Engineer: The surface this binder covers spans a helix, a neighbouring loop and several strands of endoribonuclease YbeY from the Parcubacteria group.

The target sequence is MDAAAKRLRISYKKIKDEVLGKEYDLSLAFLSASEMRDVTIRTKNKDKVSNVLSFPLSKTSGEILICRKAAAPFSVGYLFIHGLFHLKGFKHGVRMETQERRILKQFKLRMHEQNSHRN

The starting 93-residue minibinder is MTLEEILEALEALEDKMDDSIVKAFEKIKKALNKSSDELMKKINELQKDGSEEAKKEADELNEIVSEQVVIELKMGQLIRKYLKRKKKEEEKQ

Co-folded model of the target and the binder:
Amino acid sequence: MDAAAKRLRISYKKIKDEVLGKEYDLSLAFLSASEMRDVTIRTKNKDKVSNVLSFPLSKTSGEILICRKAAAPFSVGYLFIHGLFHLKGFKHGVRMETQERRILKQFKLRMHEQNSHRN
Amino acid sequence: MTLEEILEALEALEDKMDDSIVKAFEKIKKALNKSSDELMKKINELQKDGSEEAKKEADELNEIVSEQVVIELKMGQLIRKYLKRKKKEEEKQ
Repeated sequence: MDAAAKRLRISYKKIKDEVLGKEYDLSLAFLSASEMRDVTIRTKNKDKVSNVLSFPLSKTSGEILICRKAAAPFSVGYLFIHGLFHLKGFKHGVRMETQERRILKQFKLRMHEQNSHRN
Repeated sequence: MTLEEILEALEALEDKMDDSIVKAFEKIKKALNKSSDELMKKINELQKDGSEEAKKEADELNEIVSEQVVIELKMGQLIRKYLKRKKKEEEKQ
């Protein structure tokens, strides 16, 4: 496991605790493109590969599904934060975007992947 | 029974989860997945038809499938939480 992937895993718990609280029970899963397409068709009636989907499972629990292959141009960290605010009950708009930027800054994460892909 | 009521009923089982309930949940999840697959076949046929009536029926069925997916996710969550607790208890012994 490279250092970047390890840091992101450690940060997930802290980010979840900041946005939803320590008592919130969050499940996170990463799906292949075909798995995410299937869930998107079944839950949204749209034939596409979503980058992130969120499902409340109780008042204090939920699940976030992410497809890494559908993430670009967004970072996985941003998609995770985006999913957290959906579980918190936010709708798309300026208030949600403001909160997302606050969390990105606090945890030193970028909304988009860096343009350094010619390694 | 609404999706919210089903999820609340499942949540109430969290502290009562055991190996027997896990086995029952796996069977129910399998039955729900089979039902969802059959409904998806009908949805696909209705979408090929493309009439307004067919589109409306497909949307109604898709709402059912969507709820079945959420129920399956909740059951999976409860199973994973139980297995994690069980593994921790075994490591302490």

How do they meet?

Analyst: Mostly through binder helix 3, which lies across target Arg42, Thr43, Phe55 and Leu57, with helices 1 and 2 alongside. Every structure and outcome here is a computed prediction, not a measurement.

Engineer: Do the binder substitutions Asn62His and Ser66Ala disrupt association with the target?

Analyst: No, predicted association is essentially unaffected, so the start remains our baseline. In helix 3, His62 trades a hydrogen bond to the target's Arg42 backbone for bonds to its Ile41 backbone and Asn45. Ala66 rests against target Thr43, as serine does.

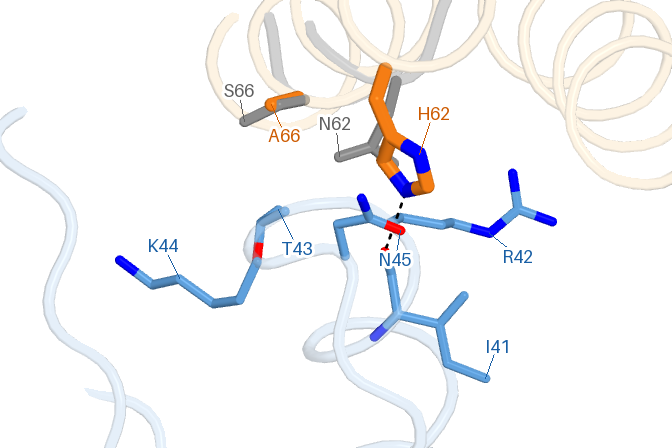
Asn62His and Ser66Ala near target Ile41 to Asn45, with old side chains gray, new ones orange and target residues blue. In every panel, a dashed line is a polar contact in that particular model; some don't hold up in repeat predictions, and the text doesn't count them.

Engineer: Quick sanity check on Arg80Met with Lys81Gly: gain, loss, or wash?

Analyst: A predicted wash, so neither is kept. Helix 3 gives up salt bridges to target Glu63 and Asp25 and a hydrogen bond to Ser27. Binder Gln77 may compensate by bonding to target Ser27 and the Asp25 and Gly62 backbones.

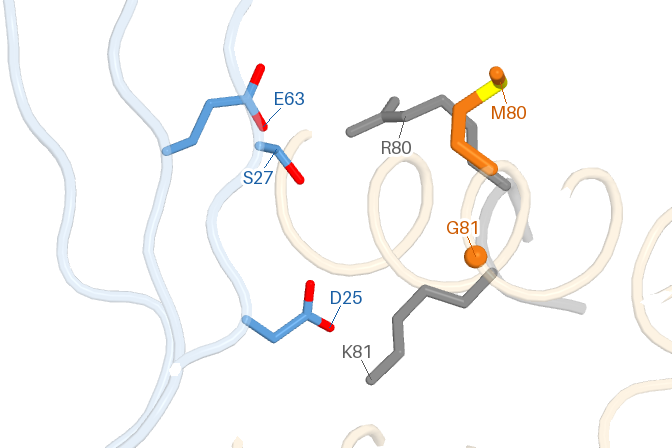
Arg80Met and Lys81Gly with target Asp25, Ser27 and Glu63.

Engineer: Where does the design with Asp59Leu and Asn62Glu land relative to the baseline?

Analyst: Far below it in the predictions. Leu59 loses a glancing contact with target Asn45, while Glu62 bonds to that residue but lacks asparagine's bond to the target's Arg42 backbone. Binder Met40 and Gln47 lose contacts too, suggesting the disturbance spreads to helix 2.

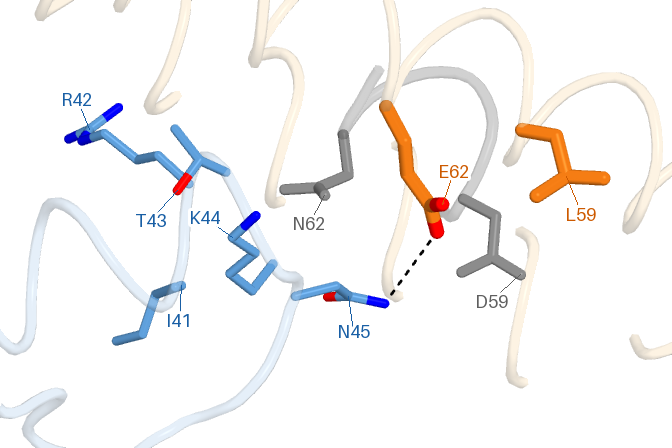
Asp59Leu and Asn62Glu with target Ile41 to Asn45.

Engineer: Do Leu7Tyr and Asp37Tyr leave binding unchanged?

Analyst: No, predicted binding drops sharply. In helix 1, Tyr7 still meets target Leu57 and adds a hydrogen bond to Glu63. In helix 2, Tyr37 bonds to target Asp38 and leans on Arg42, but forfeits the salt bridge. The binder shifts, perhaps to accommodate the larger rings.

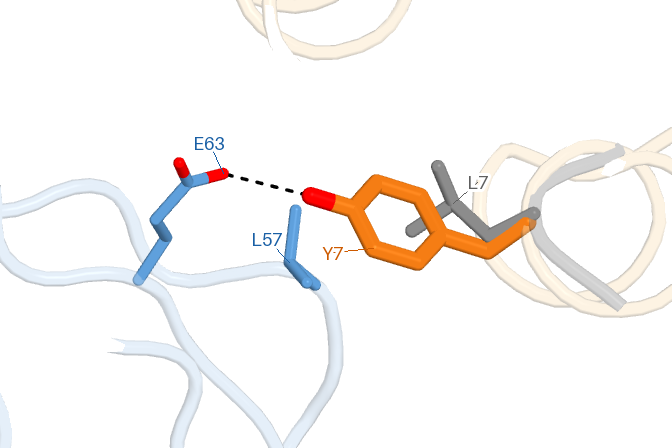
Leu7Tyr with target Leu57 and Glu63, the old binder overlaid on the new pose.

Engineer: Does Lys55Leu with Asn62His weaken or strengthen association?

Analyst: Neither, as modelled, and the baseline stays. Binder position 55, in helix 3, has no lasting target contact either way. His62 again bonds to the target's Ile41 backbone and Asn45, apparently an even trade.

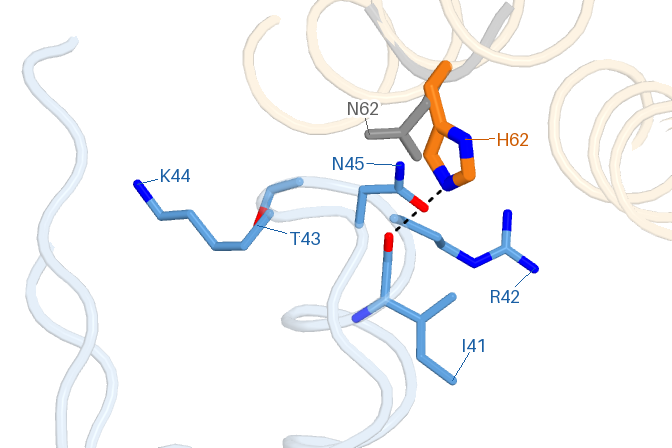
Asn62His with target Ile41 to Asn45.

Engineer: Do Ser66Asn and Arg80Tyr disrupt association?

Analyst: Yes, predicted association is badly disrupted, and the binder has no reliable placement from which to read contacts. Asparagine might crowd target Thr43, where serine fits, and tyrosine cannot form arginine's salt bridge, but neither is isolated as the cause.

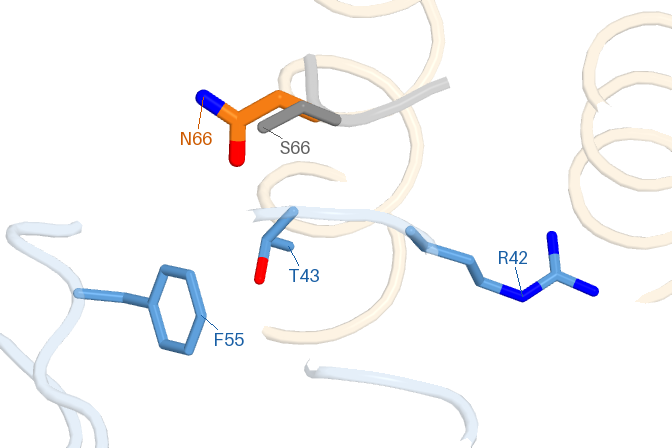
Ser66Asn with target Arg42, Thr43 and Phe55.

Engineer: Glu14Lys with Arg80Lys: gain, loss, or wash?

Analyst: A predicted gain, and this becomes the baseline. In helix 1, Glu14 puts a negative charge beside target Asp25, whereas Lys14 forms a salt bridge with it. Lys80 loses arginine's bonds and only grazes target Leu28, while binder Gln77 gains hydrogen bonds to the target's strands. Turning repulsion into attraction plausibly helps, though the substitutions come together.

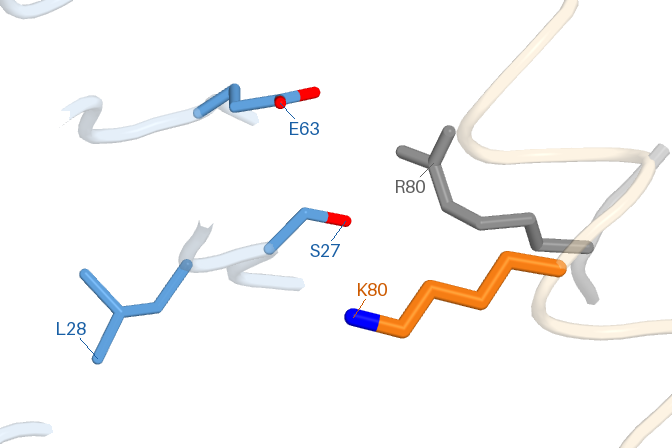
Arg80Lys with target Ser27, Leu28 and Glu63.

Engineer: Where does Glu11Leu with Gln47His land?

Analyst: Far below the new baseline, as computed. Beforehand, Glu11 in helix 1 skims target Ser58 and Ser61, and Gln47 in helix 2 hydrogen-bonds to target Asn45. The altered complex is too uncertain to show which change matters.

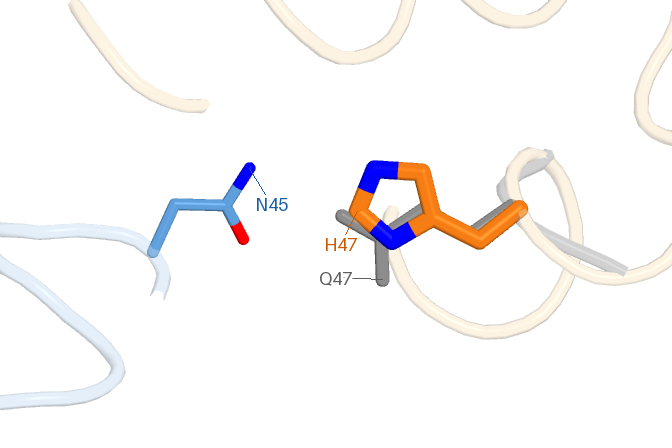
Gln47His with target Asn45, overlaid on the earlier design's pose.

Engineer: Do Leu7Val and Lys80Gln leave binding unchanged?

Analyst: No, expected binding falls steeply, with no dependable docking arrangement. The shorter valine may fail to reach target Leu57, and glutamine removes a charge near the target's strands, but both explanations are conjecture.

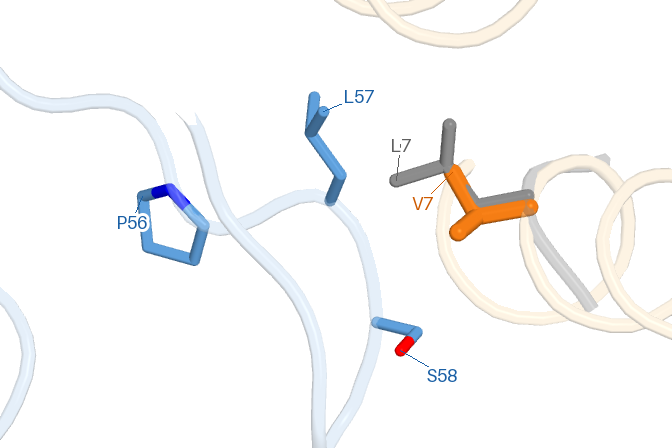
Leu7Val with target Pro56, Leu57 and Ser58, overlaid on the earlier design's pose.

Engineer: Does Val65Ile with Leu73Lys weaken or strengthen association?

Analyst: It weakens predicted association. In helix 3, Ile65 stays against target Arg42, and Lys73 keeps touching target Phe55 while adding a salt bridge to Glu63. Binder Lys74 and Gln77 lose or rearrange hydrogen bonds. The bridge may not repay the cost of placing a charge against a hydrophobic patch.

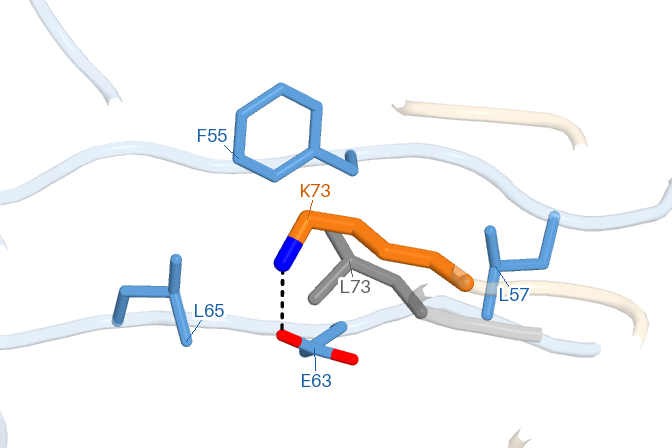
Leu73Lys with target Phe55, Leu57, Glu63 and Leu65.

Engineer: Do Val65Gln and Leu73Tyr disrupt association?

Analyst: Yes, severely, according to the prediction. Aliphatic side chains facing target Arg42 and Phe55 become larger and more polar. They may fit poorly, but no trustworthy arrangement emerges to confirm that.

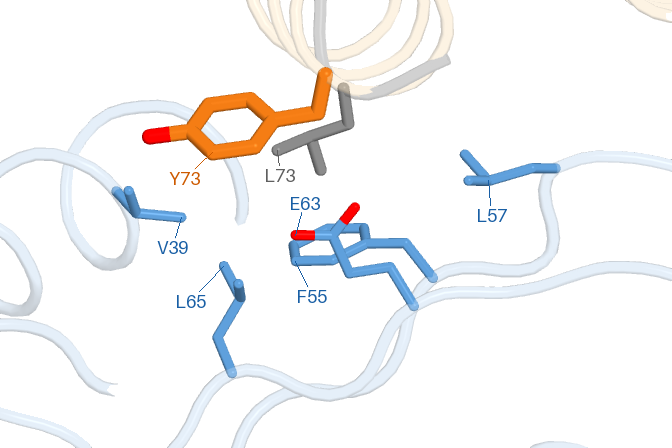
Leu73Tyr with target Phe55, Leu57 and Glu63, overlaid on the earlier design's pose.

Engineer: Quick check on Met40Ile with Gln77Asn: gain, loss, or wash?

Analyst: A large predicted loss. Ile40 preserves helix 2's contact with target Arg42. Asn77 still touches target Leu57 but loses glutamine's hydrogen bonds, and binder Lys74 loses its bond to target Ser61. Asparagine may leave a polar group unsatisfied, although Ile40 could contribute too.

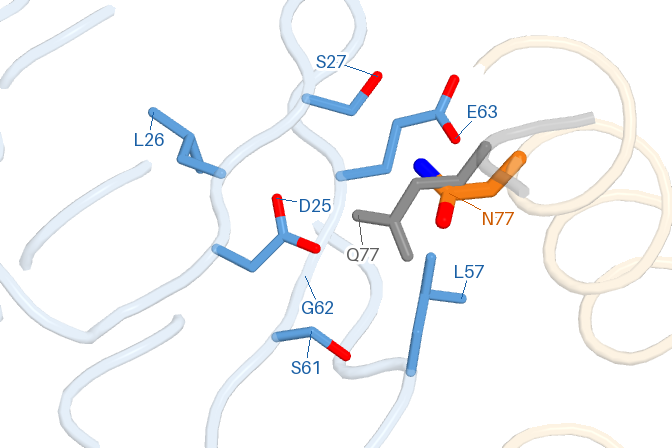
Gln77Asn with target Asp25, Ser27, Leu57 and Gly62.

Engineer: Where does Glu8Thr with Glu11Leu land?

Analyst: Far below the baseline in predicted binding, with the binder's placement unresolved. These helix 1 glutamates only brush target Lys59, Ser58 and Ser61, so contacts don't explain the drop. Glu11Leu recurs in a large loss, which casts suspicion on it without isolating it.

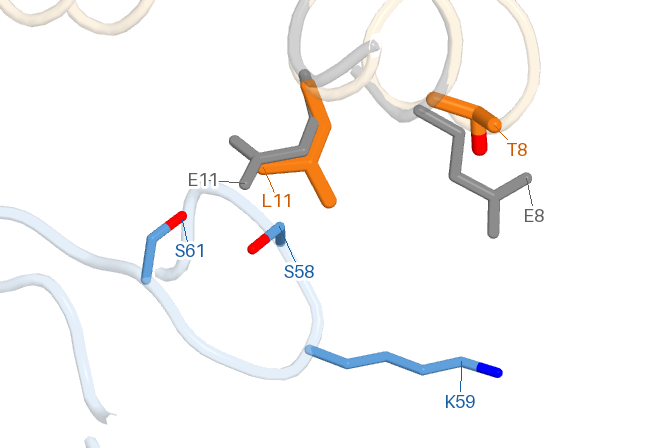
Glu8Thr and Glu11Leu with target Ser58, Lys59 and Ser61, overlaid on the earlier design's pose.

Engineer: Do Val65Arg and Lys84His leave binding unchanged?

Analyst: No, computed binding goes far down, leaving no credible bound arrangement. In the baseline, Lys84 has no stable target contact, while Val65 lies against target Arg42. An arginine there could bring both crowding and charge repulsion.

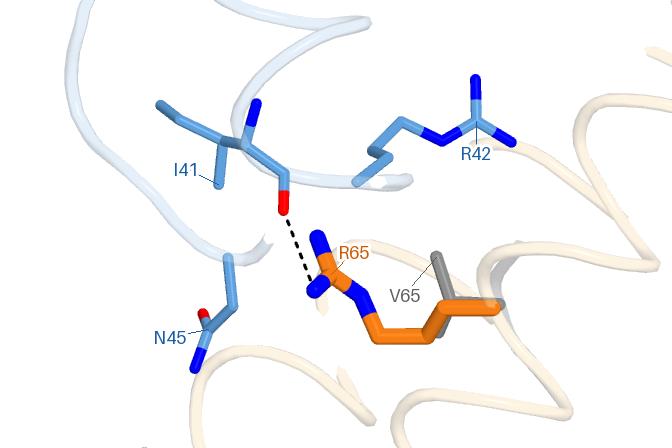
Val65Arg with target Ile41, Arg42 and Asn45.

Engineer: Does Gln47Arg with Ser66Ala weaken or strengthen association?

Analyst: It strengthens predicted association, and both carry forward. Arg47 retains the hydrogen bond to target Asn45. Ala66 settles against target Thr43, which the baseline's serine only skims, and binder Val70 gains contact with target Phe55. A small nonpolar side chain may seat the helix better, but Ser66Ala with Asn62His is neutral, so Arg47 or the background may matter.

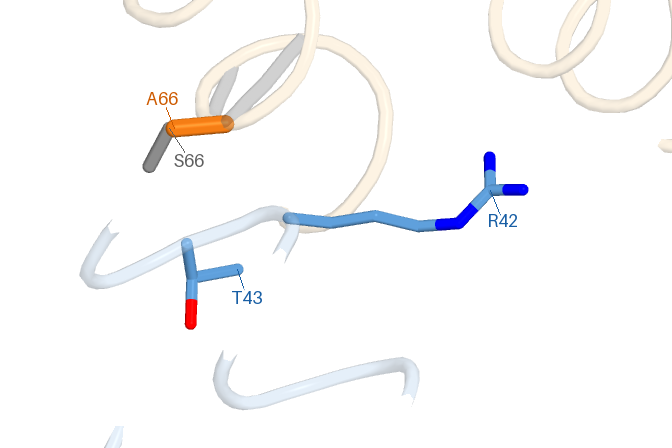
Ser66Ala with target Arg42 and Thr43.

Engineer: Do Glu4Tyr and Val65Gln disrupt association?

Analyst: Yes, modelled association is weaker. Tyr4 gives helix 1 a new contact with target Lys59, Gln65 stays against target Arg42, and helix 2 gains contacts with target Ile41 and Arg42. These additions don't explain the loss, though glutamine may suit this spot less well than compact valine.

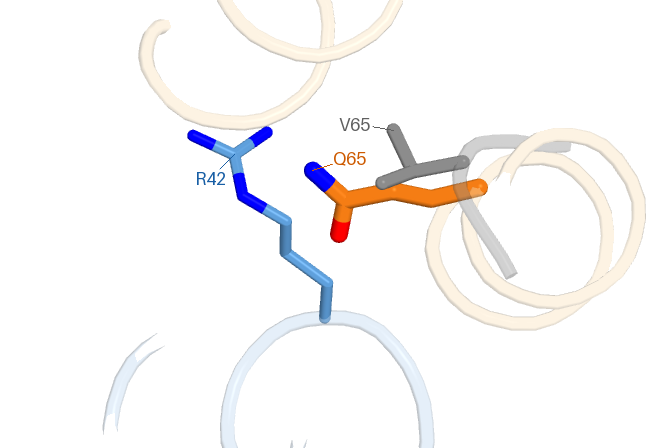
Val65Gln with target Arg42.

Engineer: Gln77Leu with Lys81Ile: gain, loss, or wash?

Analyst: A computed gain, giving a new baseline. Leu77 sheds glutamine's hydrogen bonds but stays on target Leu57, and Ile81 touches target Asp25 without the salt bridge. Binder Leu73 now reaches target Leu57, and binder Asp59 and Asn62 gain hydrogen bonds, though Val70 leaves target Phe55. Hydrophobic packing may replace the polar bonds at 77, something asparagine cannot offer, but Ile81 could share the credit.

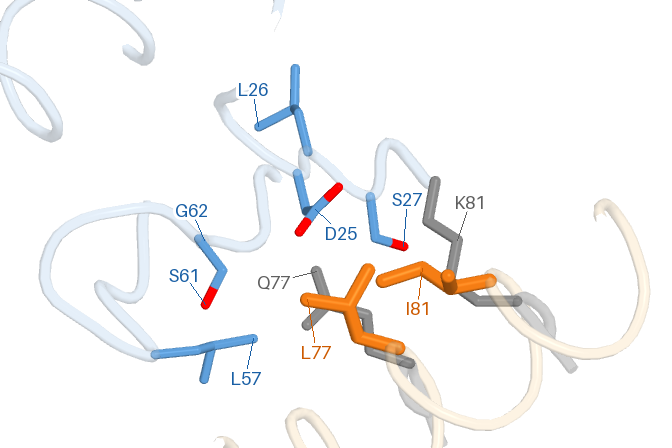
Gln77Leu and Lys81Ile with target Asp25, Ser27, Leu57 and Gly62.

Engineer: Where does Glu11Asp with Lys74Met land?

Analyst: About on par in the predictions, so neither is adopted. Asp11 exchanges glutamate's proximity to the like-charged target Asp25 for a hydrogen bond to target Ser58. Met74 keeps touching target Leu57 but loses the bond to Ser61, and binder Leu7 slips off target Leu57. The effects may cancel.

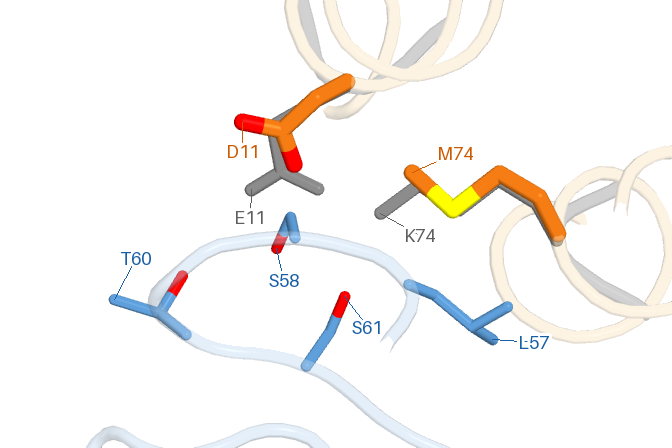
Glu11Asp and Lys74Met with target Leu57, Ser58, Thr60 and Ser61.

Engineer: Which design is best overall?

Analyst: The one combining Glu14Lys, Gln47Arg, Ser66Ala, Gln77Leu, Arg80Lys and Lys81Ile, predicted to bind far better than the start, with a confidently modelled interface.

Its sequence is MTLEEILEALEALKDKMDDSIVKAFEKIKKALNKSSDELMKKINELRKDGSEEAKKEADELNEIVAEQVVIELKMGLLIKIYLKRKKKEEEKQ

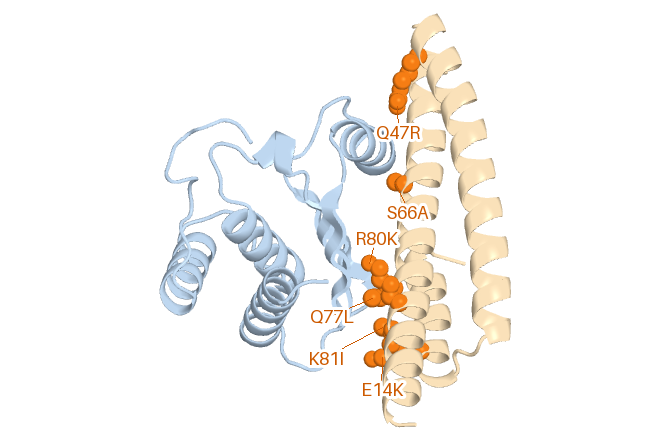
The whole final complex, with the target pale blue, the binder pale orange and side chains that differ from the start as orange spheres.

Engineer: So what does this target want from a binder?

Analyst: The predictions favor leucines at binder positions 7, 73 and 77 around target Leu57, with Leu73 also covering target Phe55. Against target Arg42 and Thr43, they favor the binder's compact Val65, Ala66 and Val69, flanked by Met40 and a salt bridge from Asp37. Around this core, binder Lys14 complements target Asp25, Ile81 rests against it, and Arg47, Asp59 and Asn62 supply hydrogen bonds in and beside the target's Asn45 loop. Salt bridges from binder positions 80 and 81 appear dispensable.

Because the substitutions come in pairs, individual warnings are tentative. The predictions disfavor designs that enlarge Val65, put lysine or tyrosine at 73, replace Leu7, or introduce leucine at 11, glutamate at 62 or asparagine at 66 or 77. Overall, they favor a snug nonpolar core with complementary polar edges over simply adding contacts.